# Designing a nanobody against the antitoxin HigA: substitutions across the three CDR loops

Target, HigA family addiction module antitoxin from *Thalassospira* (possibly one domain of it): MSMTARKPVSVGEMLVTEFMEPMELIQTALAEAMGVPRKHVNELCNNRRRITAETATVLARVFGNSAEFWINIQARNVLNSRLSSSANA

Starting design, a nanobody (VHH) of 126 residues: QVQLVESGGGLVQAGGSLRLSCAASGNSTLSGILGWYRQTPGSQRELVATILAAGFDSAGNTNYVDSVKGRFTISGDNAKNTVYLQMSSLKPEDTAVYYCNLLMWDFSAGKLTNYWGQGTQVTVSS

Computed backbone of the complex, before any changes:
Amino acid sequence: MSMTARKPVSVGEMLVTEFMEPMELIQTALAEAMGVPRKHVNELCNNRRRITAETATVLARVFGNSAEFWINIQARNVLNSRLSSSANA
Amino acid sequence: QVQLVESGGGLVQAGGSLRLSCAASGNSTLSGILGWYRQTPGSQRELVATILAAGFDSAGNTNYVDSVKGRFTISGDNAKNTVYLQMSSLKPEDTAVYYCNLLMWDFSAGKLTNYWGQGTQVTVSS
């Protein structure tokens, strides 16, 4: 199987498909648990907001994983974007 | 490793009340989704109520099956790593084994994982 057939999962994709959907957690409930407006959660789900160390820590508290889990997903996506742009330039 | 232990079940007359407890072992604050399920012989486990661990102090983070709304209340206590089900106005059809469930990140598995208690019997006599 070619590794080039897979892209890194985005923060939004990970959040929605691997956490919120299995937990049946809607955006308003997550926003309340995080102490943020629902708009903030919507932006995270749609990859329109970068996560900060603070946001990663709060996500880790809600889901029981680590802040590093979230930061690393974002970092892989940023690096992949830069490498792809360089290869095309 | 998370272990869940239910308690508080027993025999009660219709119209009565019981409070179920589910204690989670561990040194860290509970996270993820906690819930109560119930099962009668020959049937699948049925959801009763859920609560988001991060929202123990918020009513907006709970869900109930319609048949228990207004009669049962799920709540949690982070200091004790314990979730509760306060059951009131009990009916014979509430008779079942009640199971505590936690859907939480498992660092060894690297994924959200369901944990189940052993169950506690609730019997409601008419």

Binder residues are numbered sequentially along the chain shown, not by an antibody scheme. HigA proteins are the antitoxin halves of bacterial toxin–antitoxin pairs.

## The site and the starting interface

The nanobody sits on a largely nonpolar patch of HigA. Helical residues Phe19, Pro22, Met23, Val62, Phe63 and Phe69 supply much of the greasy surface, and Leu25, Gly64, Asn65 and Ser66 lie in loops. Glu18, Glu32 and Arg61 add charge around it.

All three CDRs of the starting design take part. In CDR1, Gly32 makes a backbone-to-backbone hydrogen bond with target Val62, and Ile33 rests against Met23. In CDR2, Leu52 meets Leu25 and Ala54 meets Val62. CDR3 contributes most: Leu103 covers Pro22 and Met23, Trp105 spans Phe19, Gly64, Asn65 and Phe69, Phe107 lies on Asn65, and Leu112 reaches Phe19 and Met23.

Both the structures and the effects described here are computed, with each predicted complex judged at its binding interface; nothing has been measured. Each design is compared with the incumbent, the best design so far.

## p.Ile33Leu

This CDR1 substitution exchanges one branched hydrophobic side chain for another of the same size. It is predicted to be helpful, and the design becomes the incumbent. Ile33 sits against target Met23, and Leu33 does the same. The nonpolar match is kept, but the contacts don't show why leucine should be the better of the two.

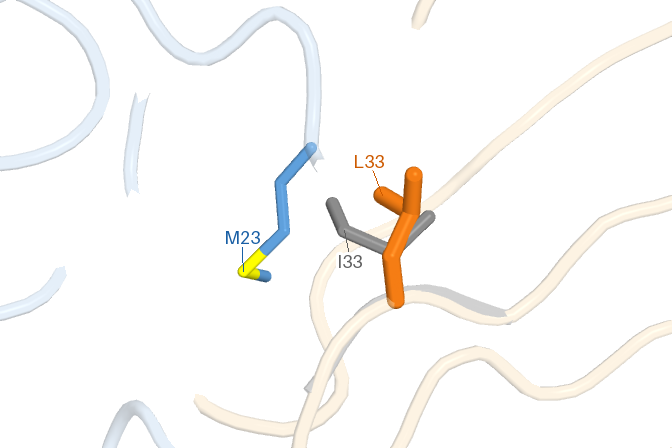
Close-up of p.Ile33Leu, with the old side chain in gray, the new one in orange and target residue Met23 in blue. Throughout, dashed lines are the polar contacts of just the one model drawn; the description keeps to bonds found in a majority of the models.

## p.Leu112Phe

Here a CDR3 leucine becomes a larger, aromatic phenylalanine. The design underperforms the incumbent in silico, so Leu112 stays. Leu112 touches target Phe19 and Met23; Phe112 keeps both and adds Phe63. Elsewhere, though, the Gly32 hydrogen bond with Val62 disappears, as does the contact between Trp105 and Gly64. The bulkier ring probably gains its extra neighbor at the expense of the surrounding fit.

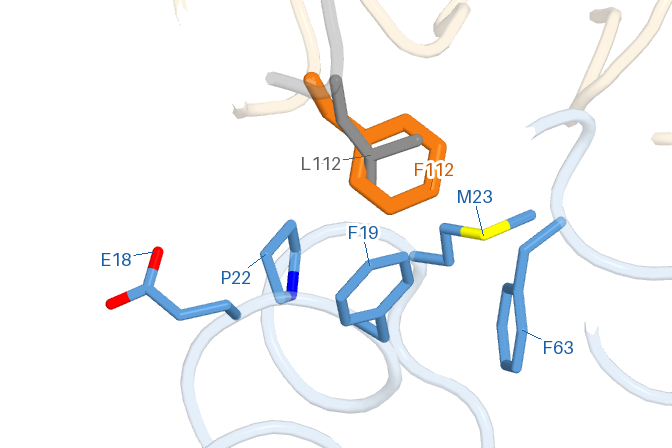
Close-up of p.Leu112Phe, with target residues Glu18, Phe19, Pro22, Met23 and Phe63.

## p.Ser58Ala

This substitution removes a hydroxyl from CDR2. It is predicted to be harmless, neither better nor worse to any meaningful degree, and the incumbent stands. Ser58 has no steady contact with the target in this model, and neither does Ala58. With no lasting interaction to lose, a neutral result is unsurprising.

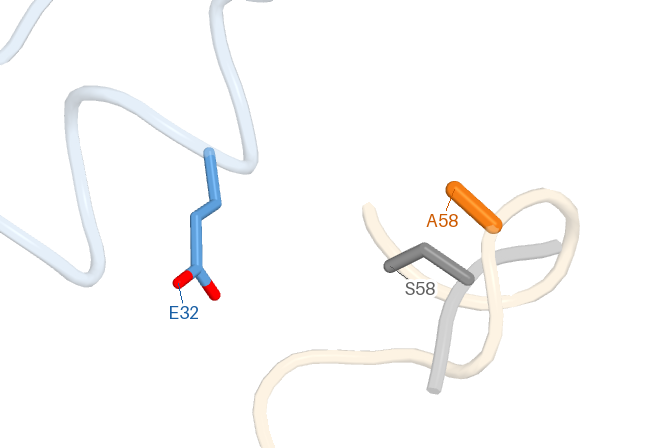
Close-up of p.Ser58Ala, with target residue Glu32.

## p.Leu112Ala

Position 112 is now cut back to a single methyl group. Predicted affinity decreases sharply, and the incumbent is kept. Leu112 covers target Phe19 and Met23, whereas the model with Ala112 offers no dependable placement from which to read contacts. The likely reason is lost nonpolar bulk: alanine is too small to fill leucine's place.

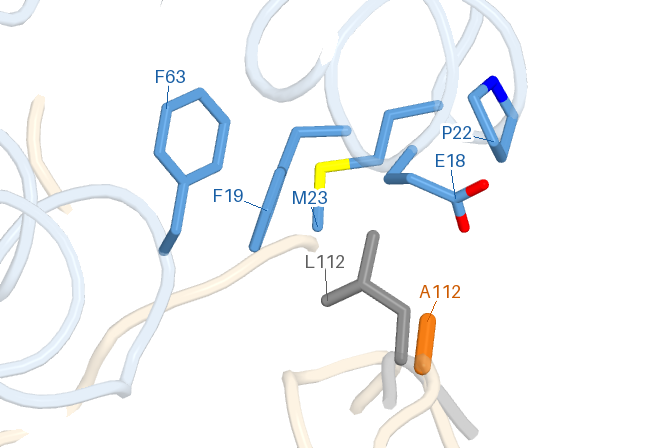
Close-up of p.Leu112Ala, with target residues Glu18, Phe19, Pro22, Met23 and Phe63.

## p.Gly32Trp with p.Leu52Ile

This design places a large aromatic side chain in CDR1 and reshapes a hydrophobic one in CDR2. Together the two substitutions are predicted to be severely harmful, and the incumbent remains. Gly32 provides the backbone hydrogen bond with target Val62, and Leu52 lies on Leu25. Neither replacement is placed reliably. Tryptophan's bulk where there was no side chain is a plausible cause, but this pair alone cannot divide the blame.

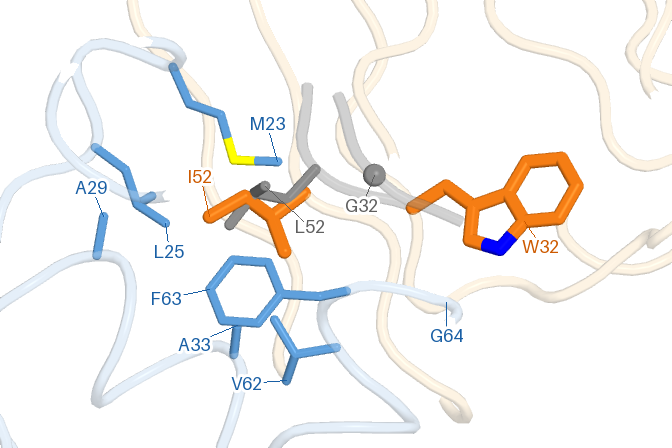
Close-up of p.Leu52Ile and p.Gly32Trp, with target residues Met23, Leu25, Ala29, Ala33, Val62, Phe63 and Gly64.

## p.Trp105Leu with p.Leu112Val

Two CDR3 side chains shrink at once, one of them also losing its aromatic ring. The modelled interface deteriorates badly, and the incumbent holds. Trp105 touches target Phe19, Gly64, Asn65 and Phe69, while Leu112 covers Phe19 and Met23. With both changed, the predicted pose is no longer trustworthy. Less nonpolar surface over the same patch probably contributes, though the share of each substitution is unknown.

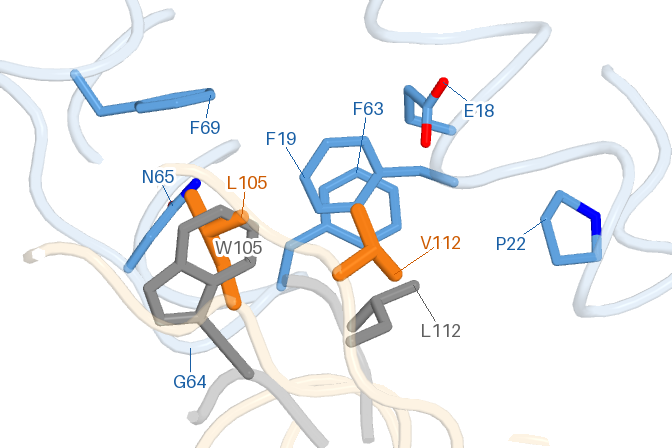
Close-up of p.Trp105Leu and p.Leu112Val, with target residues Glu18, Phe19, Pro22, Phe63, Gly64, Asn65 and Phe69.

## p.Ser58Thr

CDR2 position 58 gains a methyl group and keeps its hydroxyl. The prediction barely moves, and the incumbent stays in place. As with Ser58, no steady target contact forms at Thr58. Nearby, binder residue Asn61 lets go of target Ala29, yet this has no clear effect on the outcome.

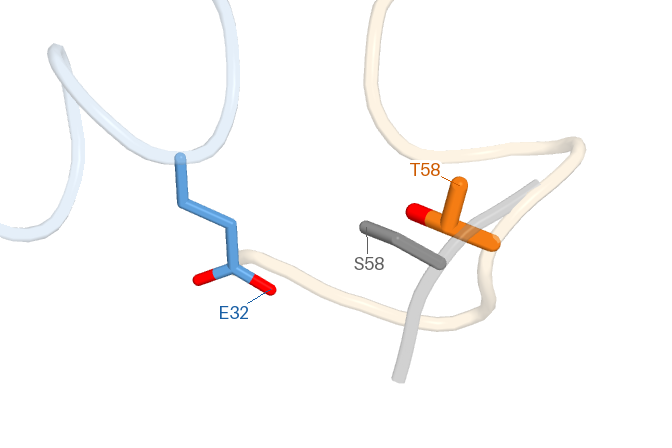
Close-up of p.Ser58Thr, with target residue Glu32.

## p.Phe107Trp

In CDR3, one aromatic side chain gives way to a larger one. The design performs on a par with the incumbent in silico and doesn't replace it. Phe107 lies against target Asn65; Trp107 keeps that contact and extends to Ser66. The added neighbor is polar, which may be why the extra aromatic surface brings no predicted advantage.

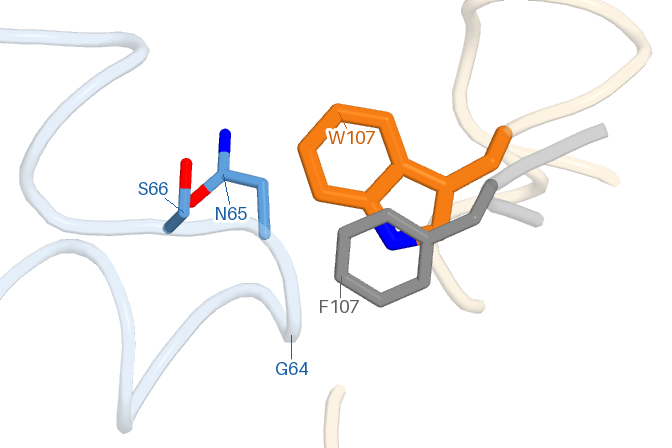
Close-up of p.Phe107Trp, with target residues Gly64, Asn65 and Ser66.

## p.Gly55Ser with p.Leu112Met

This design adds a small hydroxyl-bearing side chain in CDR2 and swaps leucine for the unbranched methionine in CDR3. It outperforms the incumbent in silico and takes its place. Gly55 has no steady target contact, and Ser55 only grazes Ala33. Met112 keeps Phe19 and Met23 and adds Phe63. Elsewhere, the side chain of Ser31 now hydrogen-bonds to the backbone of target Arg61, and the backbone of Trp105 to that of Phe63. Methionine's flexibility may help it cover the nonpolar patch, but the gain belongs to the pair.

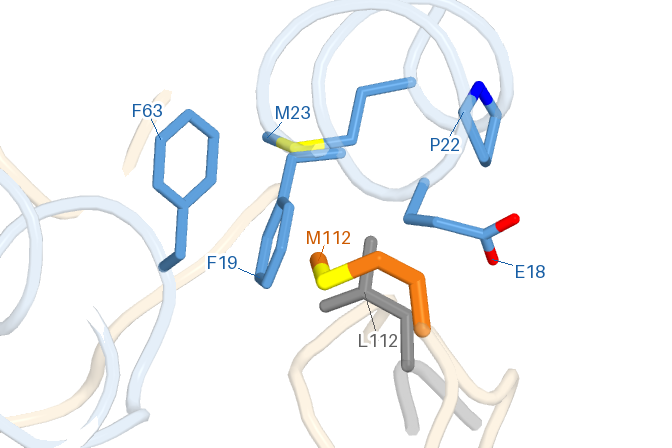
Close-up of p.Leu112Met, with target residues Glu18, Phe19, Pro22, Met23 and Phe63.

## p.Ser31Ala

This CDR1 substitution removes the hydroxyl that has just found a partner. Even so, predicted affinity increases, and the design becomes the incumbent. The hydrogen bond from Ser31 to the backbone of target Arg61 is gone; Ala31 instead rests on Phe63, and Leu103 regains contact with Pro22. A small nonpolar side chain probably suits the aromatic surface of Phe63 better than a polar one.

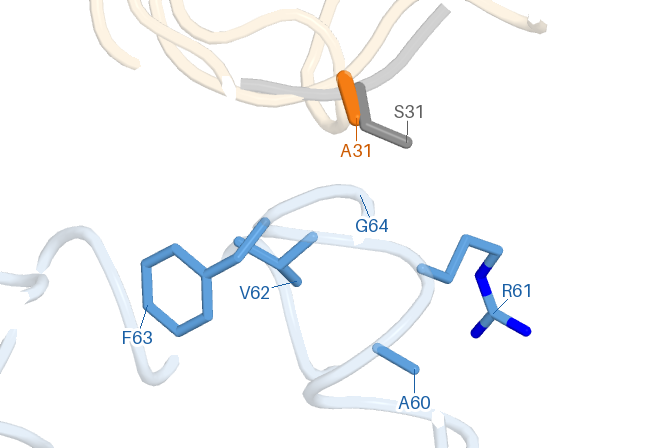
Close-up of p.Ser31Ala, with target residues Ala60, Arg61, Val62, Phe63 and Gly64.

## p.Ala31Lys with p.Gly32Asn

Two neighboring CDR1 residues become larger and more polar, one of them positively charged. The pair is predicted to be strongly harmful, and the incumbent survives. Ala31 lies on target Phe63, and Gly32 holds its backbone hydrogen bond with Val62; the new model supports no reliable reading of either position. A long charged chain beside Phe63 and close to Arg61 looks unfavorable, but the effects of the two substitutions can't be separated.

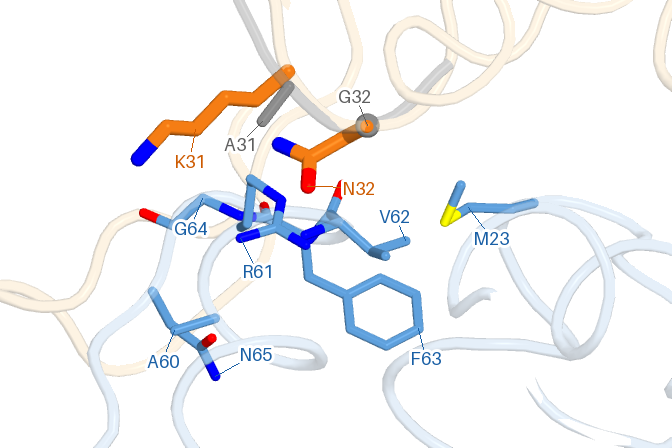
Close-up of p.Ala31Lys and p.Gly32Asn, laid onto the earlier design's pose, with target residues Met23, Ala60, Arg61, Val62, Phe63, Gly64 and Asn65.

## p.Gly32Trp with p.Ser55Tyr

Large aromatic side chains enter CDR1 and CDR2 together. The modelled interface collapses relative to the incumbent, which is retained. In the incumbent, Gly32 pairs with the backbone of target Val62, and Ser55 hydrogen-bonds to Glu32. Neither new residue has a well-defined place. Crowding is a reasonable suspicion, although this design doesn't show whether Tyr55 does any harm.

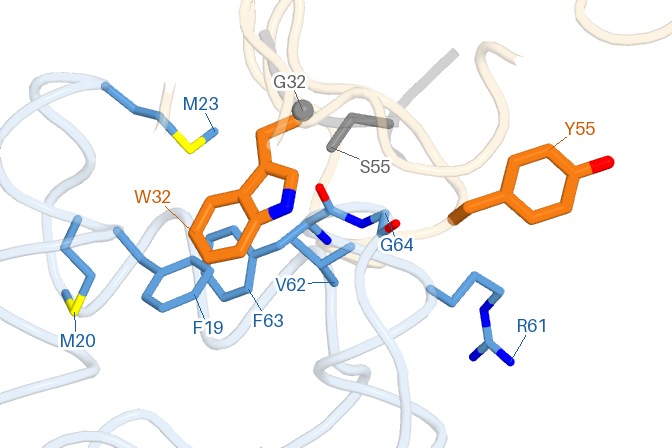
Close-up of p.Ser55Tyr and p.Gly32Trp, laid onto the earlier design's pose, with target residues Phe19, Met20, Met23, Arg61, Val62, Phe63 and Gly64.

## p.Gly32Trp

The CDR1 tryptophan is now tried by itself. It is predicted to be very harmful, so Gly32 remains in the incumbent. The glycine's hydrogen bond with target Val62 again gives way to a model without a credible pose. This single substitution is enough for a large predicted loss, most likely because the site has no room for such bulk. What Ile52 and Tyr55 did in the earlier pairs stays unresolved.

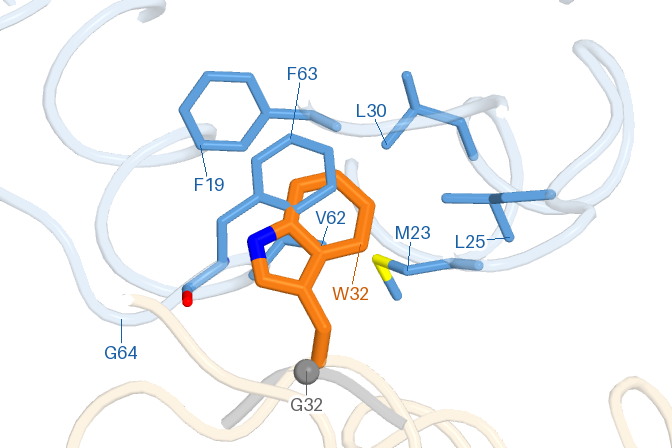
Close-up of p.Gly32Trp, laid onto the earlier design's pose, with target residues Phe19, Met23, Leu25, Leu30, Val62, Phe63 and Gly64.

## p.Ala31Val

CDR1 position 31 stays nonpolar but grows. The design underperforms the incumbent in silico, and Ala31 is kept. Val31 still touches target Phe63 and also reaches Gly64, while Leu103 loses Pro22. The added bulk apparently disturbs the fit more than its extra contact repays.

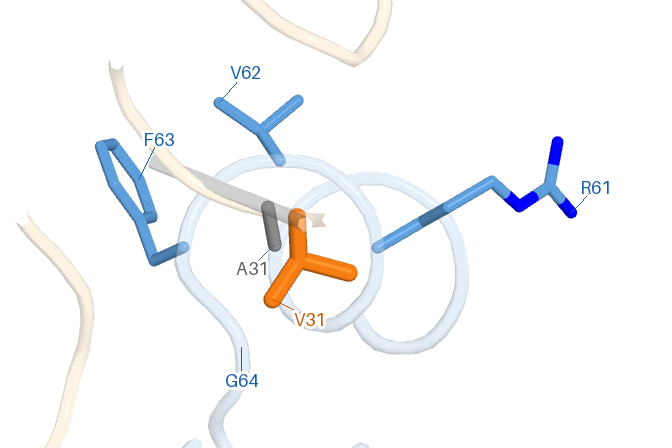
Close-up of p.Ala31Val, with target residues Arg61, Val62, Phe63 and Gly64.

## p.Leu103Ile

This CDR3 substitution changes the branching but not the size of the side chain. It is predicted to be neutral, and the incumbent carries on. Leu103 covers target Pro22 and Met23; Ile103 keeps only Met23, while Met112 picks up Pro22. The patch stays covered by nonpolar side chains, which may explain the even result.

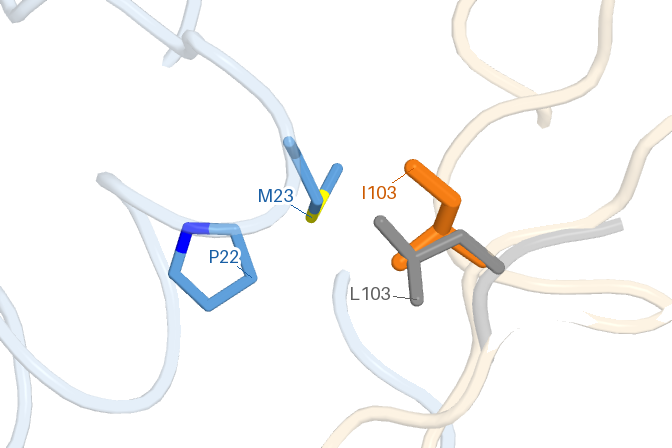
Close-up of p.Leu103Ile, with target residues Pro22 and Met23.

## p.Leu52His

A hydrophobic CDR2 side chain becomes a polar, ring-shaped one. Predicted affinity drops steeply, and Leu52 stays. His52 still touches target Leu25, just as Leu52 does, so the contact alone doesn't account for the loss. A polar ring is probably a poorer partner for the greasy Leu25.

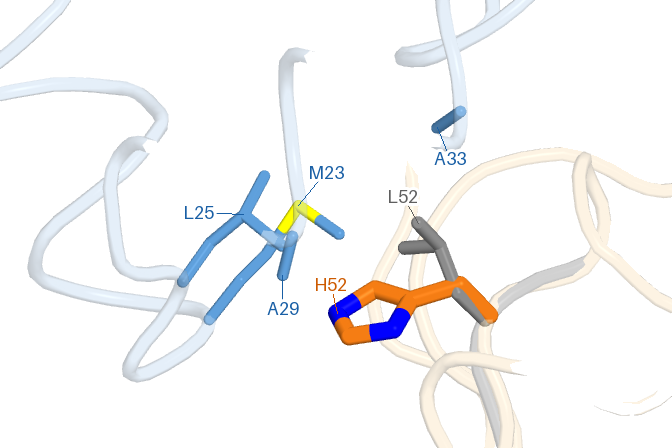
Close-up of p.Leu52His, with target residues Met23, Leu25, Ala29 and Ala33.

## The final design

The best design overall is the incumbent that emerged from p.Ser31Ala. It carries Ala31, Leu33, Ser55 and Met112, and is predicted to be far better than the starting design, with a confidently modelled interface.

Final design: QVQLVESGGGLVQAGGSLRLSCAASGNSTLAGLLGWYRQTPGSQRELVATILAASFDSAGNTNYVDSVKGRFTISGDNAKNTVYLQMSSLKPEDTAVYYCNLLMWDFSAGKMTNYWGQGTQVTVSS

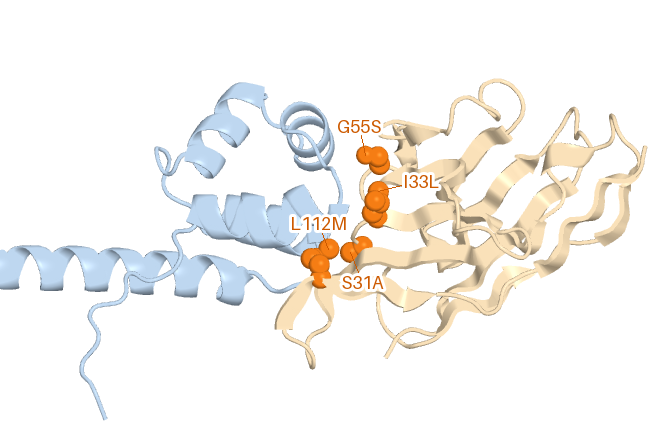
The whole final complex, with the target in pale blue, the binder in pale orange and the side chains that differ from the start as orange spheres.

## What this target wants from a binder

The predictions favor a nonpolar, well-fitted surface over Phe19, Pro22, Met23 and Phe63. Position 112 matters greatly: it needs a medium-sized hydrophobic side chain. Methionine looks best, though it arrived together with Ser55; phenylalanine is worse and alanine far worse. Trp105 has the broadest contacts and seems worth keeping, but it was replaced only alongside Leu112. Position 103 accepts leucine or isoleucine, and leucine is preferred over isoleucine at 33.

In CDR1, the predictions favor glycine at 32, where tryptophan alone is very damaging, and a small nonpolar residue at 31, where alanine surpasses both serine and valine. Adding charge or bulk here is best avoided.

In CDR2, position 52 calls for a hydrophobic residue facing Leu25, and histidine is a poor substitute. Around Glu32, the final model shows hydrogen bonds from Ser55, Ser58 and Asn61. These are plausible polar anchors, but their value is unproven: Ser58 tolerated both alanine and threonine in an earlier background, and Ser55 was never tested apart from Met112. Position 107 accepts either phenylalanine or tryptophan.

The broader lesson is that more contacts don't guarantee a better prediction. Phe112, Trp107 and Val31 each reach an additional target residue, and none improves on the incumbent.